Scientist: The target is a Rieske domain-containing protein from Chloroflexota.

Target sequence: MKSLLGICETKRLNPDLWSLEDKQKIRVKLTETAGLFANQKGVYLTGKGLHRPILLVKTDDGRYLAFTNRCTHLGHRKLDPVPGKPVLRCCSMNHSTFDYEGKWLTGPARHPLSRHEVEQSNGDLLIKL

Starting minibinder: QSMRELLQQLSIEQIKIVLNSYVDDYVEYMGGSPRALAVKKAYDEKMKKAKTQEELIQLLEEHVKNN

In silico complex, binder last:
Amino acid sequence: MKSLLGICETKRLNPDLWSLEDKQKIRVKLTETAGLFANQKGVYLTGKGLHRPILLVKTDDGRYLAFTNRCTHLGHRKLDPVPGKPVLRCCSMNHSTFDYEGKWLTGPARHPLSRHEVEQSNGDLLIKL
Amino acid sequence: QSMRELLQQLSIEQIKIVLNSYVDDYVEYMGGSPRALAVKKAYDEKMKKAKTQEELIQLLEEHVKNN
């Protein structure tokens, strides 16, 4: 499986479903995106002038969380949400794990993830960068 | 178990997949900057020339250390 090779399973969100506003906020079309979370817990936002890649996660209890999509260990590896657990895992061969607050739990990384505030507004998600 | 020990269990082709993914993650994190693209180009060439598992492991270790 790709996880044994350190390859992430999370997929990029269709760029038509989100936009970058004033380099400070991402707006996600929630009504068109929400169906994607039925089969997966996360999506990646990249490109479109975005300074750093973003991981957007929907928790089992319906909350939306956003992180800078980079494990804090060497190599700048991306993160996958772990099915059935409130945990994010680095896609390295020596997996580091973090909780939904971005706090380090296990593995060689020793620093927390960078989090971004998320709020819902009029059928959209706003991610503050 | 160390990254090197894990890599030593993989085929040459599997290590190339891993190395490529690390370099691609770096490029994405750096926003596709000219420096990051130059790193990718250099590692693409080095991977083409590498003939052994050990050469590829050293390339990955170099990348992780320096980028």

Colleague: All structures and binding changes here are computed predictions, not laboratory measurements.

Scientist: The first design changes binder Met3 to Phe in helix 1 and Val18 to Leu in helix 2. What happens?

Colleague: The pair is computed to be about neutral, so the start remains the working design. Phe3 grazes target Asn94 as methionine does, and Leu18 keeps valine's contact with target Leu5. Both edits preserve hydrophobic character, which may be why little changes despite some shifted contacts elsewhere.

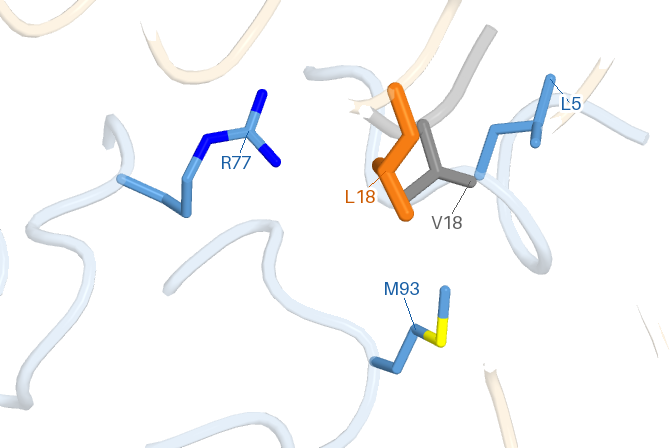
Binder Val18 to Leu, with the old side chain gray, the new one orange, and target Leu5, Arg77 and Met93 blue. Throughout, dashed lines are the polar contacts of just the one model drawn; some don't hold up in repeat predictions, and the text doesn't count them.

Scientist: What about Gly31 to Ala, in the loop after helix 2?

Colleague: That is expected to help, and it enters the working design. Glycine has no steady contact with the target, while alanine brushes target Leu50 and His51. So light a touch may not be the whole explanation; replacing glycine could also restrain a flexible loop.

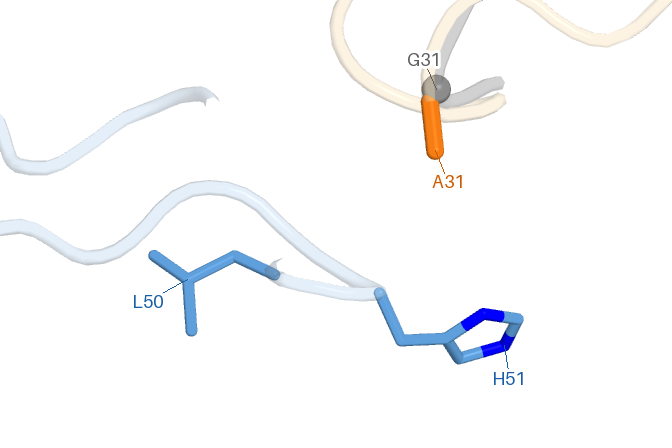
Binder Gly31 to Ala, beside target Leu50 and His51.

Scientist: And Ser21 to Trp with Tyr29 to Asp, both in helix 2?

Colleague: They are predicted to destabilize the complex greatly and are dropped. In the working design, Ser21 hydrogen-bonds to target Arg77, while Tyr29 hydrogen-bonds to target Arg52 and lies against Pro53, Arg70 and His76. The variant cannot be placed reliably. Crowding by tryptophan or loss of the tyrosine ring could each be responsible.

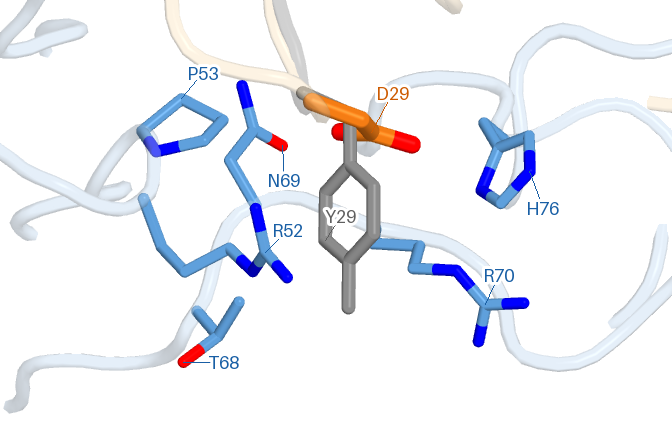
Binder Tyr29 to Asp, overlaid on the earlier design's pose, with target Arg52, Pro53, Arg70 and His76.

Scientist: How do Gln1 to Ser at the N-terminus and Gln9 to Trp in helix 1 fare?

Colleague: They are expected neither to help nor to hurt, and neither is kept. Binder position 1 loses a faint contact with target Asn94, and position 9 has no steady target partner before or after. The tryptophan presumably has nothing to bury itself against.

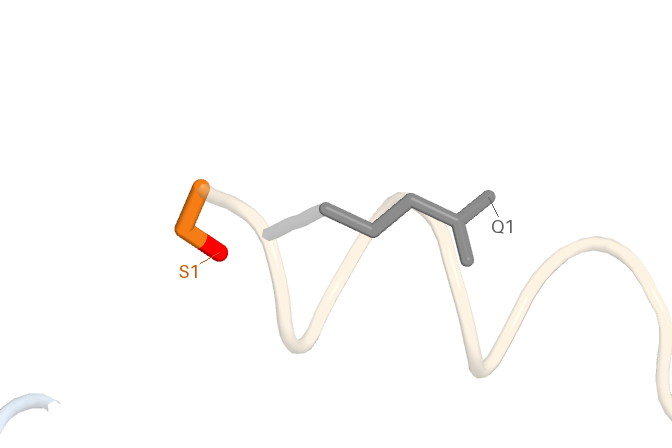
Binder Gln1 to Ser, with the old binder laid onto the new pose and no target residue near enough to draw.

Scientist: What does Glu28 to Lys do in helix 2?

Colleague: The calculation strongly disfavors it, so glutamate stays. Binder Glu28 rests against target Thr46 and Pro53 and forms a salt bridge with target Lys78. With lysine, no dependable binding arrangement emerges. A likely reason is that the charge reversal turns attraction to Lys78 into repulsion.

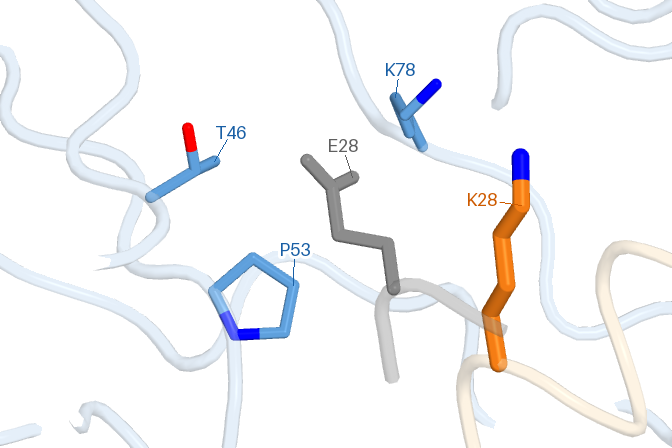
Binder Glu28 to Lys, with target Thr46, Pro53 and Lys78.

Scientist: Back in the loop, what about Ala31 to Val?

Colleague: Predicted affinity is about the same, and alanine remains. Valine only skims target Leu50 and His51, just as alanine does, so its extra carbons seem to find little to cover. Elsewhere, the binder gains contacts around target Met93 and loses some with target Arg77 and Pro53.

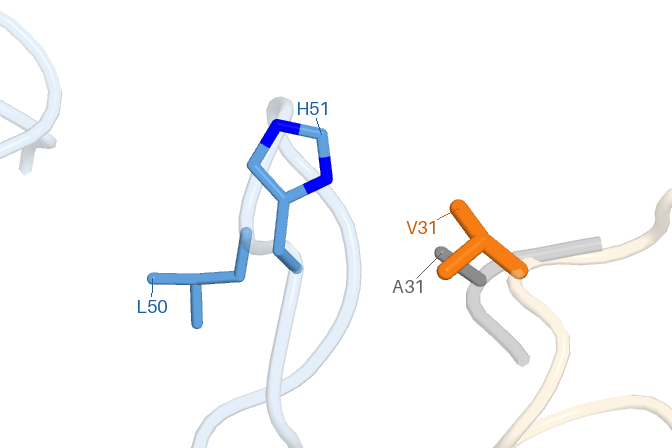
Binder Ala31 to Val, near target Leu50 and His51.

Scientist: Suppose we combine Asp25 to Pro, in helix 2, with Ala31 to Ser?

Colleague: That is expected to hurt badly, and the working design stands. Binder Asp25 forms salt bridges with target Arg77 and Lys78, whereas Ala31 makes only glancing contacts. The variant's placement is uncertain. Proline removes the charge and tends to break helices, making it the likelier cause, though this design doesn't separate the edits.

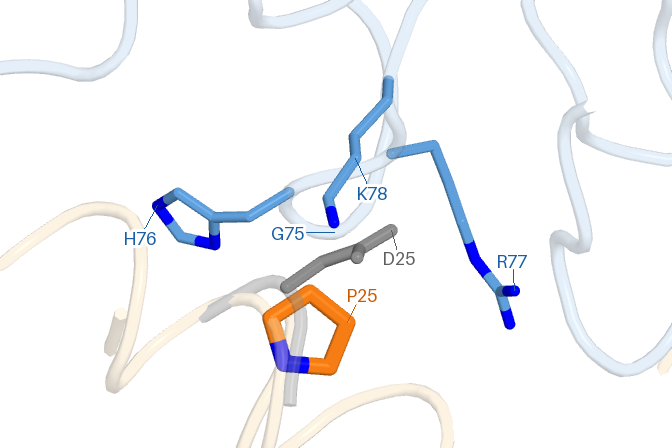
Binder Asp25 to Pro, with target Gly75, His76, Arg77 and Lys78.

Scientist: What comes of Met3 to Phe with Gln14 to Glu, in helix 2?

Colleague: The calculation has no real preference, so both are left behind. Binder Phe3 sits more closely against target Met93 than methionine does, and Glu14 meets target Leu5 like the similarly shaped glutamine. The closer contact with Met93 brings no evident net gain.

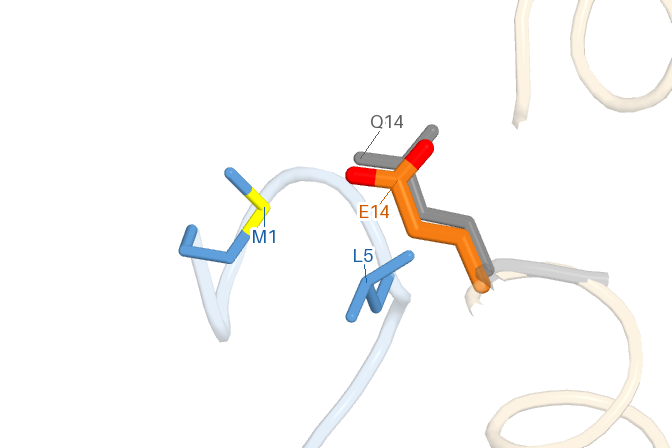
Binder Gln14 to Glu, with target Met1 and Leu5.

Scientist: And Ala31 to Glu with Leu59 to Val, in helix 4?

Colleague: This design is computed to be unfavorable and is set aside. Glu31 gains a hydrogen bond to target His51, but the surrounding contacts shift: binder Asp25 and Glu28 engage target Arg70, while packing against target His76, Arg77 and Pro53 is reduced. That may be a poor trade. Position 59 has no steady target contact either way, but valine could weaken its helix, so neither edit can be singled out.

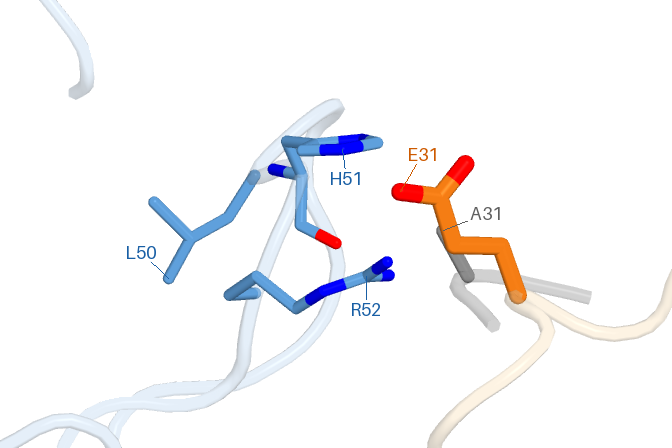
Binder Ala31 to Glu, with target Leu50, His51 and Arg52.

Scientist: What about Ala31 to Ser by itself?

Colleague: It is predicted to leave the complex about as stable, so Ala31 stays. Serine hydrogen-bonds to the backbone of target Leu50 and His51, perhaps merely replacing bonds to water. Its neutrality points to proline as the problem in the earlier pairing.

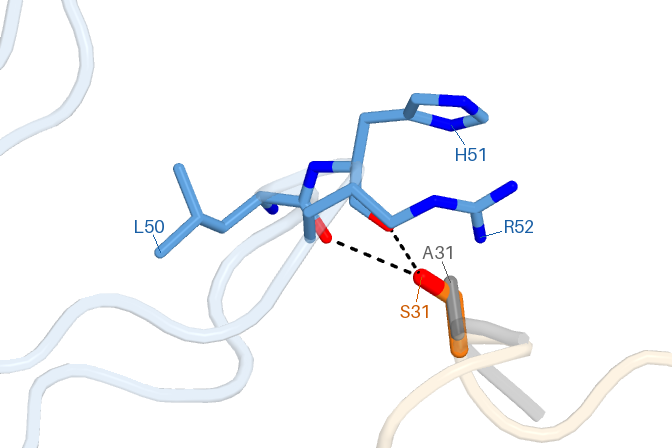
Binder Ala31 to Ser, with target Leu50, His51 and Arg52.

Scientist: How does Glu28 to Tyr fare?

Colleague: It is expected to enhance affinity, and Tyr28 joins Ala31 in the working design. The salt bridge goes, but tyrosine keeps the contacts with target Thr46 and Pro53, lies along target Lys78 and hydrogen-bonds to target Asn69. A broad ring with a polar tip seems to suit this site better than a charge does, even though binder Leu10 and Gln14 lose contact with target Leu5.

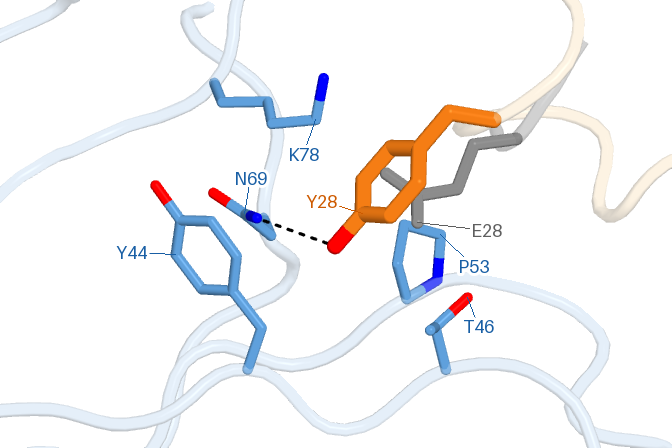
Binder Glu28 to Tyr, among target Tyr44, Thr46, Pro53, Asn69 and Lys78.

Scientist: What happens with Gln1 to Tyr and Gln14 to Ile?

Colleague: The calculation favors them, and both are carried forward. The contacts don't really explain why. Binder Tyr1 has no steady partner, and position 14 exchanges a faint touch on target Met1 for one on target Leu4. Isoleucine may suit that hydrophobic neighborhood, but the credit belongs to the pair.

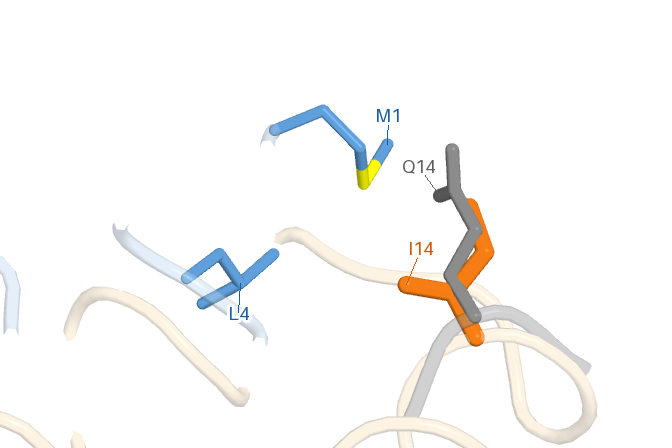
Binder Gln14 to Ile, near target Met1 and Leu4.

Scientist: And Ser21 to Asp?

Colleague: That is expected to reduce affinity sharply, so serine is retained. Binder Ser21 nestles against target Leu5 and hydrogen-bonds with target Arg77, including through backbone atoms. The aspartate variant has no trustworthy placement. An acid near arginine sounds attractive, but this spot probably needs a small hydroxyl group and cannot accommodate a larger, charged one.

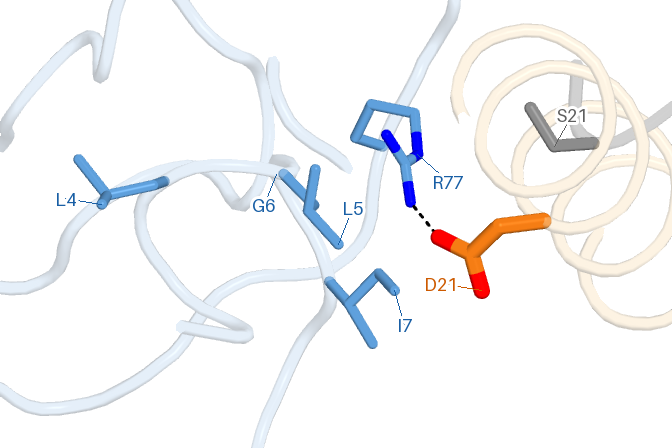
Binder Ser21 to Asp, with target Leu4, Leu5, Gly6, Ile7 and Arg77.

Scientist: What about Met30 to Glu, at the end of helix 2?

Colleague: No appreciable change is predicted, and Met30 remains. Methionine grazes target His51 and Arg52, while glutamate forms a salt bridge with that arginine. At the rim of an interface, water competes for charged groups, which may explain why the bridge adds so little.

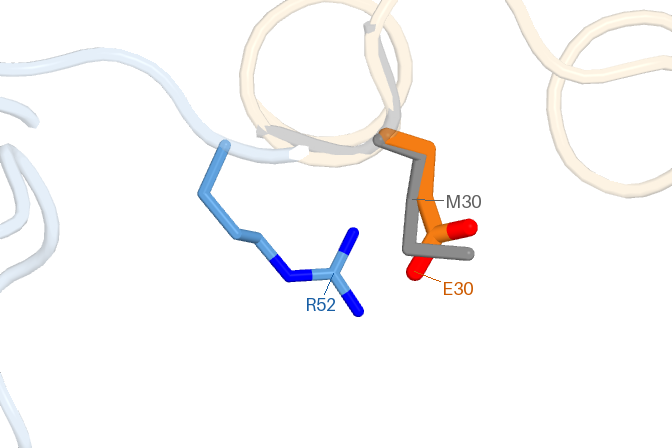
Binder Met30 to Glu, beside target Arg52.

Scientist: What does Tyr29 to Ile do?

Colleague: It is computed to be highly unfavorable and is not adopted. Binder Tyr29 lies against target Arg52, Arg70 and His76 and hydrogen-bonds to Arg52. Isoleucine still meets Arg70 and His76 and adds target Arg77, but loses Arg52. Hydrophobic bulk alone appears unable to replace tyrosine's reach, flat ring and hydrogen bonding.

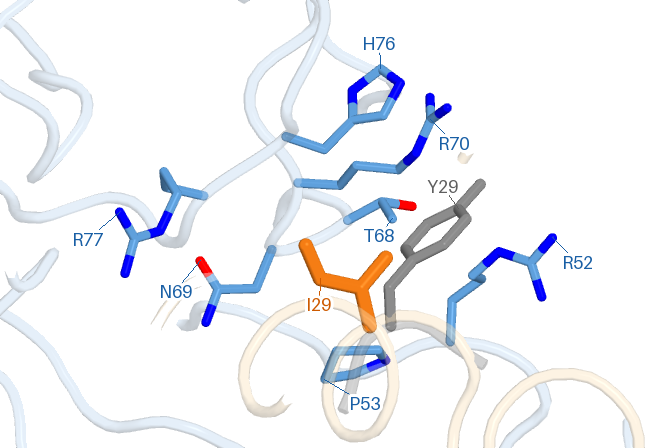
Binder Tyr29 to Ile, with target Arg52, Arg70, His76 and Arg77.

Scientist: How about Ser21 to Asp together with Asp25 to Leu?

Colleague: The pair is predicted to destabilize the complex severely, and neither edit is kept. The variant's position on the target is unclear, but leucine cannot reproduce Asp25's salt bridges to target Arg77 and Lys78, and an acid one turn earlier apparently doesn't compensate. Since Ser21 to Asp is strongly disfavored alone, the leucine's own cost is unknown.

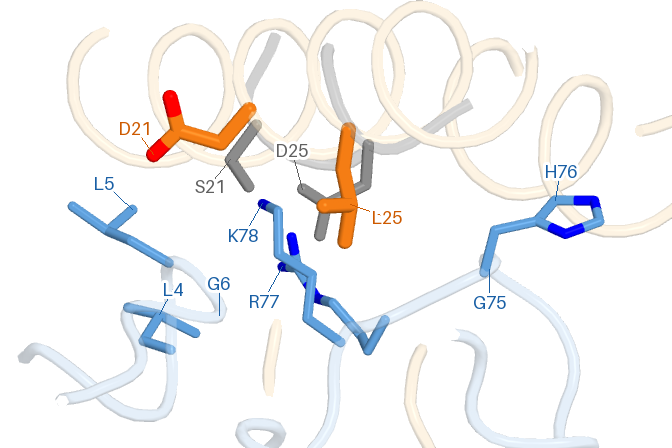
Binder Ser21 to Asp and Asp25 to Leu, overlaid on the earlier design's pose, with target Leu5, His76, Arg77 and Lys78.

Scientist: And Tyr28 to Asp?

Colleague: It is expected to hurt a great deal, so Tyr28 stays. Aspartate forms a salt bridge with target Lys78 but gives up the ring's contacts with target Thr46 and Pro53 and the hydrogen bond to target Asn69. It seems too short to cover this surface, however suitable its charge.

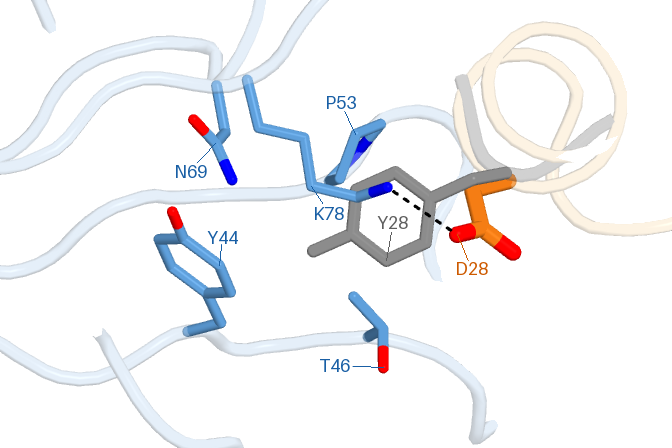
Binder Tyr28 to Asp, among target Tyr44, Thr46, Pro53, Asn69 and Lys78.

Scientist: What about Tyr26 to Met with Tyr29 to Asp, both in helix 2?

Colleague: They are heavily disfavored by the calculation, leaving the working design unchanged. Binder Tyr26 leans on target His76, whereas methionine finds no steady partner. Binder Asp29 forms a salt bridge with target Arg70 but loses target Arg52 and His76. The lost aromatic contacts probably outweigh the new bridge, though each edit's share is unresolved.

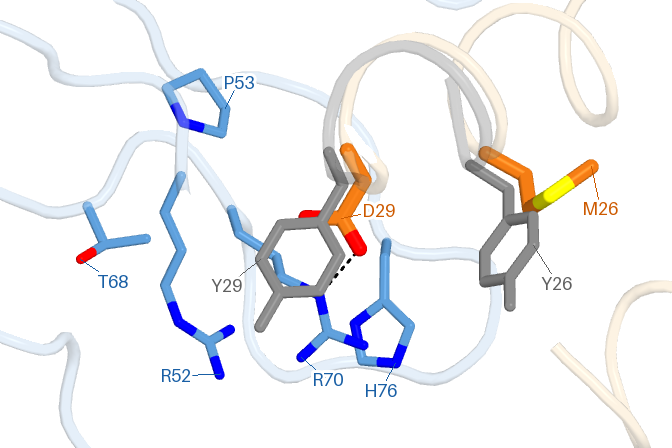
Binder Tyr26 to Met and Tyr29 to Asp, with target Arg52, Pro53, Arg70 and His76.

Scientist: Which design comes out best overall?

Colleague: The one carrying Gln1 to Tyr, Gln14 to Ile, Glu28 to Tyr and Gly31 to Ala. The calculation favors it over the start by a wide margin, and its interface is predicted with confidence.

Final sequence: YSMRELLQQLSIEIIKIVLNSYVDDYVYYMAGSPRALAVKKAYDEKMKKAKTQEELIQLLEEHVKNN

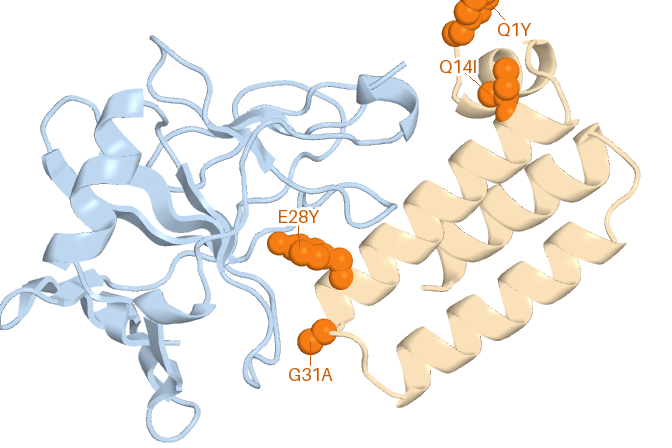
The whole final complex, with the target pale blue, the binder pale orange and the side chains that differ from the start as orange spheres.

Scientist: So what does this target want from a binder?

Colleague: The predictions favor a helix that presents a small polar residue, an acid and aromatic rings to a positively charged surface. The clearest preferences on binder helix 2 are Ser21, hydrogen-bonding to target Arg77; Tyr28, covering target Thr46, Pro53 and Lys78 and reaching Asn69; and Tyr29, among target Arg52, Arg70 and His76. Binder Asp25, bridging target Arg77 and Lys78, and binder Tyr26, against target His76, also look worth keeping, though neither is edited alone.

Around that core, binder Leu6, Ile17 and Val18 supply hydrophobic contacts to target Met93, Leu5 and Leu4, respectively. At binder position 31, alanine is favored over glycine, with serine and valine doing about as well as alanine. Binder Tyr1 and Ile14 are supported only as a pair.

The predictions argue against aspartate at binder position 21, lysine or aspartate at 28, giving up the ring at 29 and, probably, proline within the helix. Although the target site is rich in arginine and lysine, no design that adds an acid is computed to improve binding, so a close fit appears to matter more here than an extra salt bridge.